Scientist: The target is an SDR family oxidoreductase from Streptomyces: MSEQRVVLVTGGGTGIGAATARVLRTAGHQVVISGRRPEPLRRVAEETGALAHPSDVADPEAVRELVEATATAYGRLDGVVLNAGIGRGGAVGDTTAEDWEELIRTNLTGPFLLLRAAGGQQMRQR

The starting design is a 75-residue minibinder: SSEELLRLLRRDLGPGWRRASVIETPAVRALVGPLRDGSLIPVVMPRDDPPFSDEEIVRILKEAHDRDYAALDAQ

Where do they meet?

Colleague: The binder's third strand pairs with the target's backbone at Val80 and Leu82. Its third helix lies against the target's surface from Gly15 to Leu24, while other binder residues reach the target helix bearing Trp100, Glu101 and Phe112. These structures, and every verdict on binding, are computed rather than measured.

Scientist: What does His65→Tyr do, in the binder's third helix?

Colleague: It ranks about the same, so the starting design stays. The histidine only grazes the target's Ile16, and the variant cannot be placed reliably enough to say what tyrosine touches.

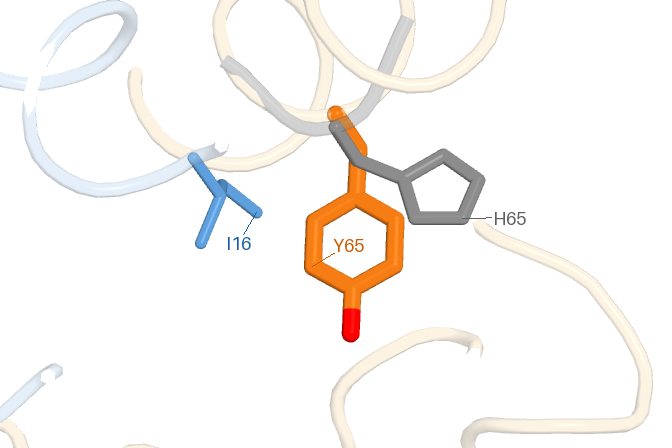
His65→Tyr beside target Ile16, with the old side chain gray, the new one orange and the target residue blue. The close-ups each come from a single predicted structure, whose polar contacts are dashed; the description keeps to bonds found in a majority of the models.

Scientist: And Glu63→Lys, in the same helix?

Colleague: That is predicted to diminish binding and is dropped. Glutamate rests against the target's Val23. Lysine reverses the charge, but without a trustworthy model of this complex, the cause remains unclear.

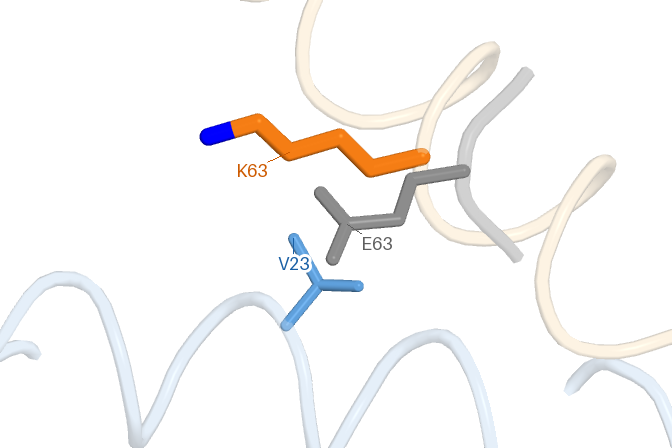
Glu63→Lys beside target Val23.

Scientist: What about Leu35→Gln, in the second strand?

Colleague: It is predicted to be harmless, but is not adopted. Glutamine keeps leucine's contact with the target's Ile16 and adds a hydrogen bond to its Asn83. The cost of taking an amide out of water may offset that bond.

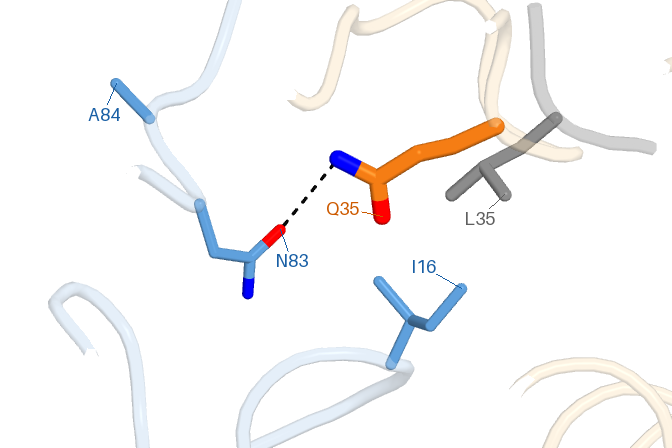
Leu35→Gln with target Ile16, Asn83 and Ala84.

Scientist: How does Pro42→Tyr fare, in the third strand?

Colleague: It ranks far better and becomes the best design so far. Both residues form a backbone hydrogen bond with the target's Leu82 and lie against its Leu82 and Trp100. Elsewhere, binder Asp49 gains a salt bridge and a backbone hydrogen bond to target Arg116. Proline restricts the backbone and lacks an amide hydrogen, so tyrosine plausibly suits a strand better, while offering these hydrophobic neighbours a broad ring.

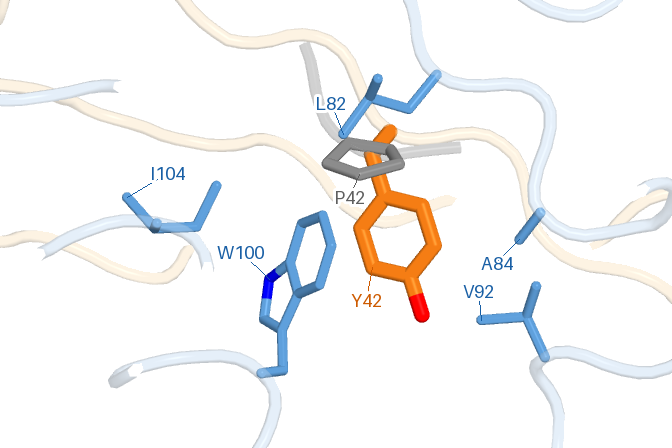
Pro42→Tyr with target Leu82, Trp100 and Ile104.

Scientist: With Tyr42 in the binder, what does nearby Val44→Leu do?

Colleague: Predicted binding is essentially unchanged, and valine stays. The backbone bond to target Val80 persists, while the side chain trades the target's Ile104 and Leu108 for its Val80, Leu82, Pro111 and Leu115. Binder Val28 also loses target Phe112, so the longer side chain seems to redistribute packing without improving it.

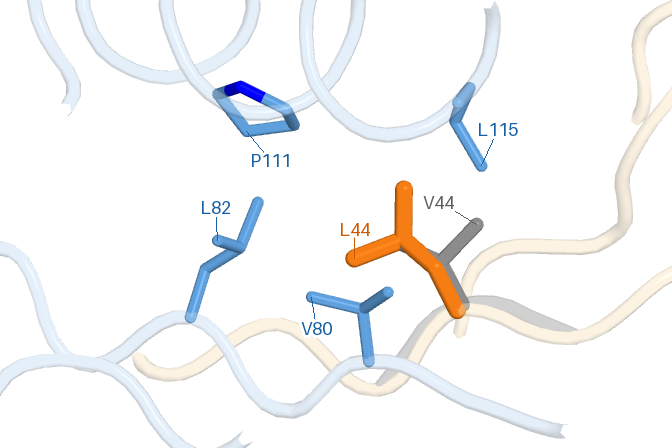
Val44→Leu, with the old binder laid onto the new pose, among target Val80, Leu82, Pro111 and Leu115.

Scientist: And Val28→Tyr, in the second strand?

Colleague: It is about level by the score and is set aside. Valine touches the target's Phe112, whereas tyrosine meets its Thr109. Binder Leu40 gains a backbone hydrogen bond with target Ile86, which binder Tyr42 now touches too. However, binder Ala27 and Val44 lose target Leu113 and Ile104, respectively, so gains and losses may cancel.

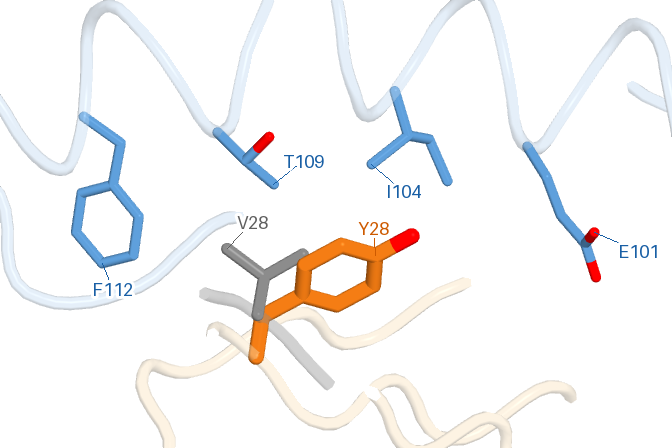
Val28→Tyr with target Glu101, Ile104, Thr109 and Phe112.

Scientist: What happens with Asp68→Tyr, in the third helix?

Colleague: This variant is predicted to bind more tightly and is now the best design so far. Both side chains sit against the target's Gly15 and Ile16. With the partners unchanged, a likely explanation is that an aromatic ring suits this largely nonpolar patch better than a carboxylate, which is costly to shield from water.

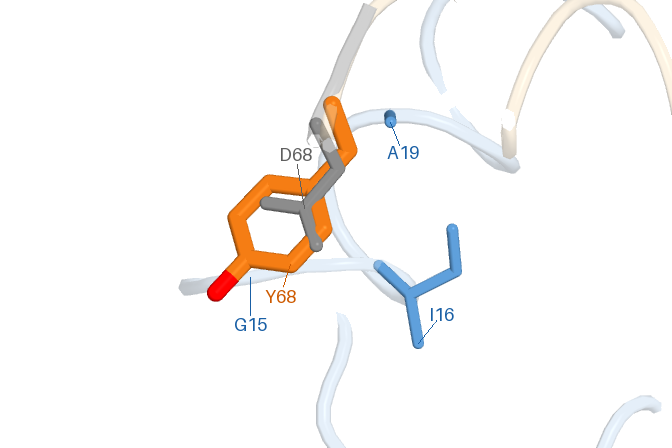
Asp68→Tyr with target Gly15, Ile16 and Ala19.

Scientist: What does His65→Tyr do on this design?

Colleague: Here it is predicted to boost binding, and it is carried forward. Tyrosine settles against the target's Ile16, which histidine hardly reaches. The same substitution is neutral in the starting design, so its value appears to depend on binder Tyr42, Tyr68 or both.

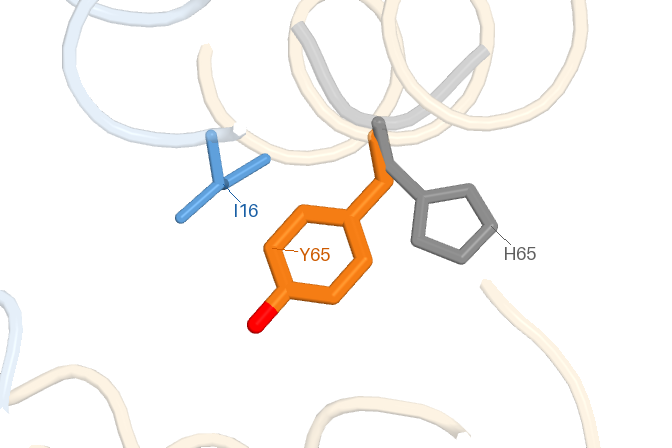
His65→Tyr beside target Ile16.

Scientist: How about Ala30→Thr, in the second strand?

Colleague: The ranking hardly moves, so alanine remains. Alanine just brushes the target's Ile104, and threonine finds no consistent partner, while binder Val44 loses its contact with that isoleucine. Position 30 seems peripheral.

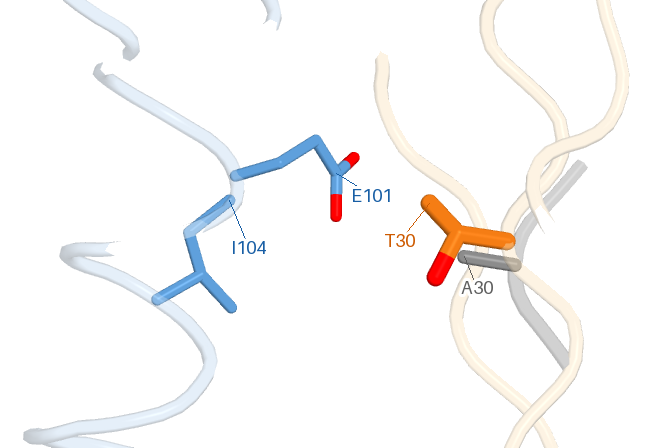
Ala30→Thr with target Glu101 and Ile104.

Scientist: And Tyr68→Phe, which removes the hydroxyl?

Colleague: It is predicted to be harmless, though tyrosine is retained. Phenylalanine covers the same target residues, Gly15 and Ile16, and binder Val44 picks up target Phe112. This suggests that the ring matters here more than the hydroxyl.

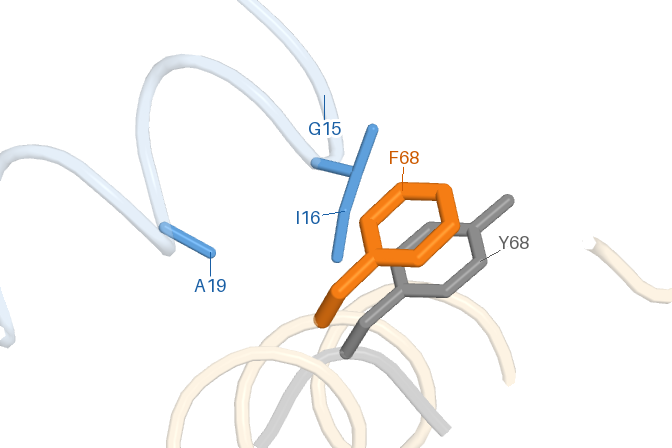
Tyr68→Phe with target Gly15, Ile16 and Ala19.

Scientist: What does Ile60→Val do, earlier in that helix?

Colleague: It ranks alongside the best design so far, which stays. Valine is one carbon smaller but still reaches the target's Val23 and Leu24, apparently preserving enough hydrophobic contact.

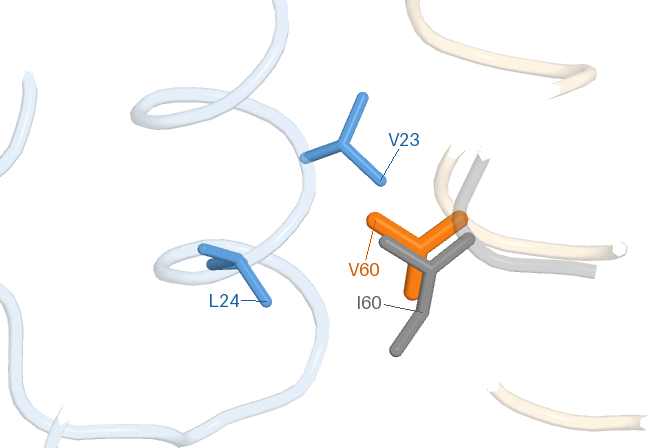
Ile60→Val with target Val23 and Leu24.

Scientist: And Ala64→Pro, one turn along?

Colleague: That variant is predicted to bind far more weakly and is discarded. Alanine nestles against the target's Ala19 and Thr20. Proline keeps both and adds target Val23, which binder Ile60 loses. Proline cannot donate a helical backbone hydrogen bond and crowds the preceding turn, so it probably distorts this helix, outweighing the added contact.

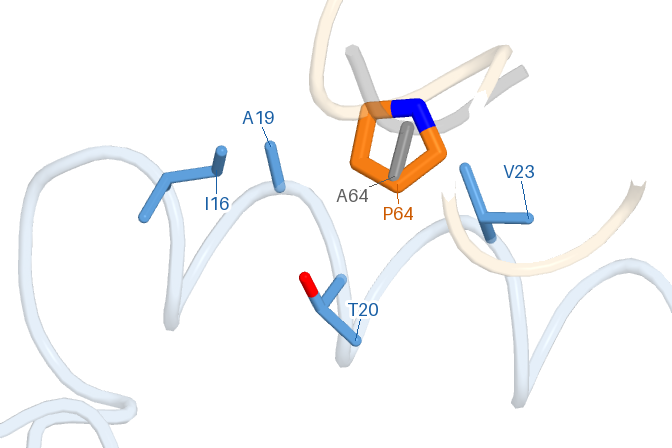
Ala64→Pro with target Ile16, Ala19, Thr20 and Val23.

Scientist: What about Ile23→Val, in the binder's first strand?

Colleague: It is neither superior nor inferior by the score, so isoleucine stays. Isoleucine leans on the target's Glu101, while valine has no lasting target contact. That packing seems to contribute little.

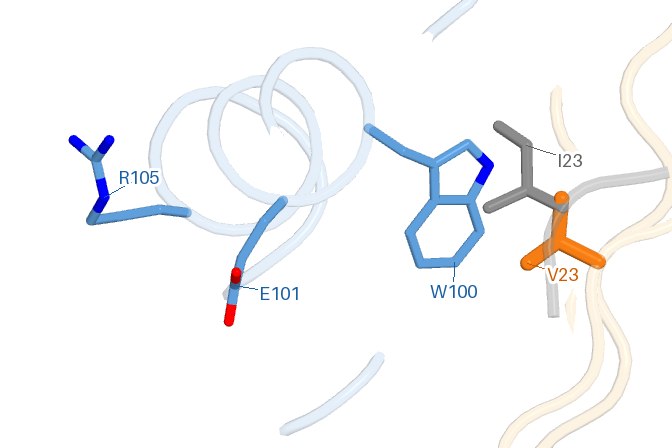
Ile23→Val with target Trp100, Glu101 and Arg105.

Scientist: How does Ala64→Ser fare?

Colleague: It is predicted to be neutral and is not kept. Serine holds on to the target's Thr20 but not its Ala19, and binder Val44 gains target Leu108. Tolerance of a small residue with an ordinary backbone fits the idea that proline's problem is helix geometry.

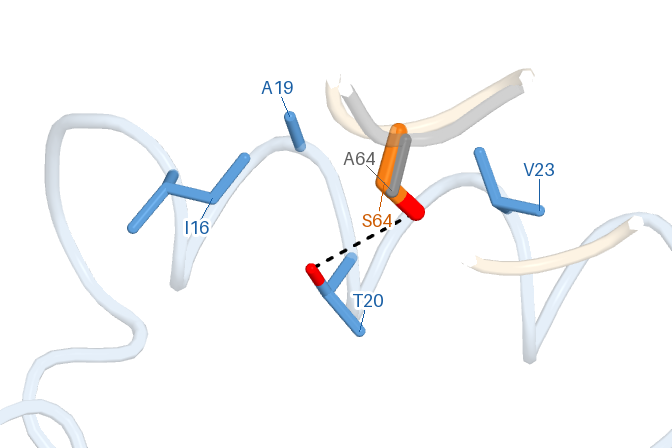
Ala64→Ser with target Ile16, Ala19, Thr20 and Val23.

Scientist: And Ile23→Ala?

Colleague: It ranks about the same, leaving isoleucine in place. Alanine keeps the contact with target Glu101 and also meets target Ile104, which binder Val44 loses. That glutamate gains a salt bridge with binder Arg18, packing from binder Ala20 and a hydrogen bond with the backbone of binder Val22. The region seems to resettle around the smaller side chain without net benefit.

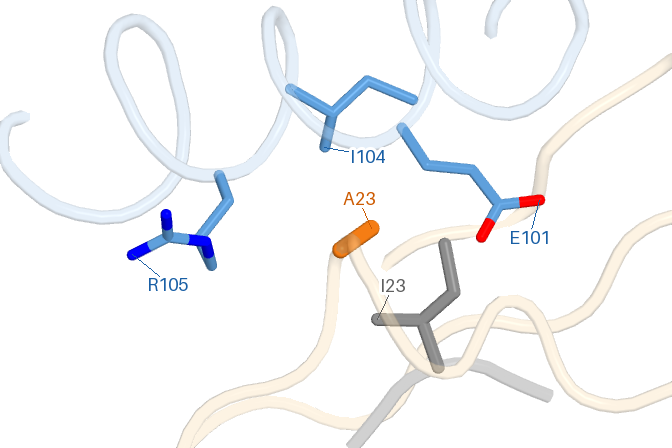
Ile23→Ala, with the old binder laid onto the new pose, near target Glu101, Ile104 and Arg105.

Scientist: What does Glu63→Lys do in the best design so far?

Colleague: Here it is predicted to be harmless, though glutamate stays. Either side chain touches the target's Val23. Binder Arg67 gains target Ala19 and Arg22, while binder Ile60 and Ala64 lose target Val23 and Ala19, respectively. These contacts do not explain why the substitution ranks worse only in the starting design.

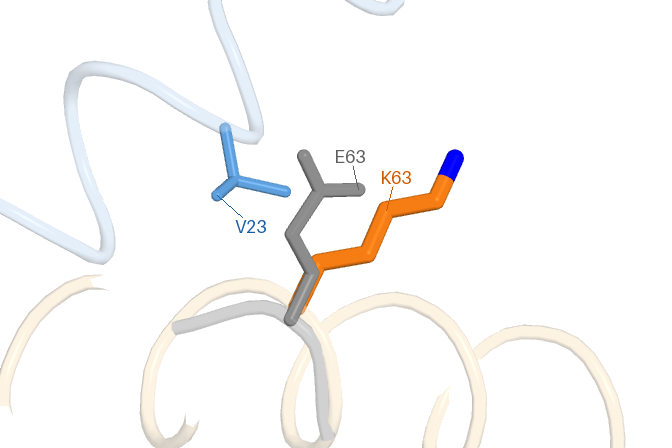
Glu63→Lys beside target Val23.

Scientist: And Ile60→Leu?

Colleague: Predicted binding holds steady, and the substitution is not adopted. Of isoleucine's target partners, leucine keeps Val23 and loses Leu24. As with valine, the exact hydrophobic shape seems to matter little.

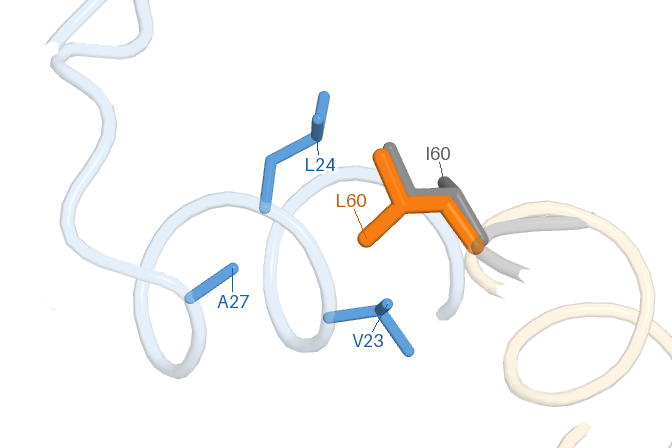
Ile60→Leu with target Val23, Leu24 and Ala27.

Scientist: Which design is best overall?

Colleague: The one carrying Pro42→Tyr/His65→Tyr/Asp68→Tyr, which ranks far better than the start and has a confidently predicted interface: SSEELLRLLRRDLGPGWRRASVIETPAVRALVGPLRDGSLIYVVMPRDDPPFSDEEIVRILKEAYDRYYAALDAQ

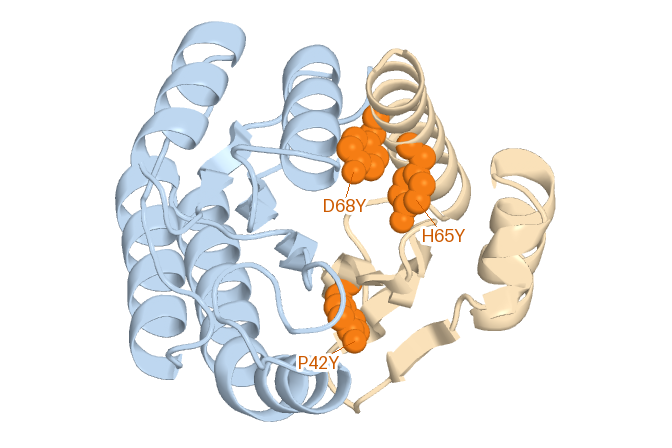
The final complex, with the target pale blue, the binder pale orange and the side chains from Pro42→Tyr/His65→Tyr/Asp68→Tyr as orange spheres.

Scientist: So what does this target want from a binder?

Colleague: The predictions favor a strand that pairs with the target's Leu82 and Val80 through binder positions 42 and 44. Tyrosine is much preferred to proline at 42, where in the final model it lies against the target's Leu82, Trp100, Glu101 and Ile104 and hydrogen bonds to that glutamate. Valine or leucine serves at 44.

They also favor aromatic rings on the binder's third helix around target Gly15 and Ile16: tyrosine or phenylalanine at 68, and tyrosine at 65 once the other two substitutions are present. Along that helix, position 60 accepts isoleucine, valine or leucine against target Val23, and 64 suits a small alanine or serine against target Thr20.

The predictions argue against proline at 42 or 64, aspartate at 68 and, in the starting design, lysine at 63. The substitutions tried at binder positions 23, 28, 30 and 35 make little difference, even when they add hydrogen bonds, so a new contact alone is no reason to expect tighter binding.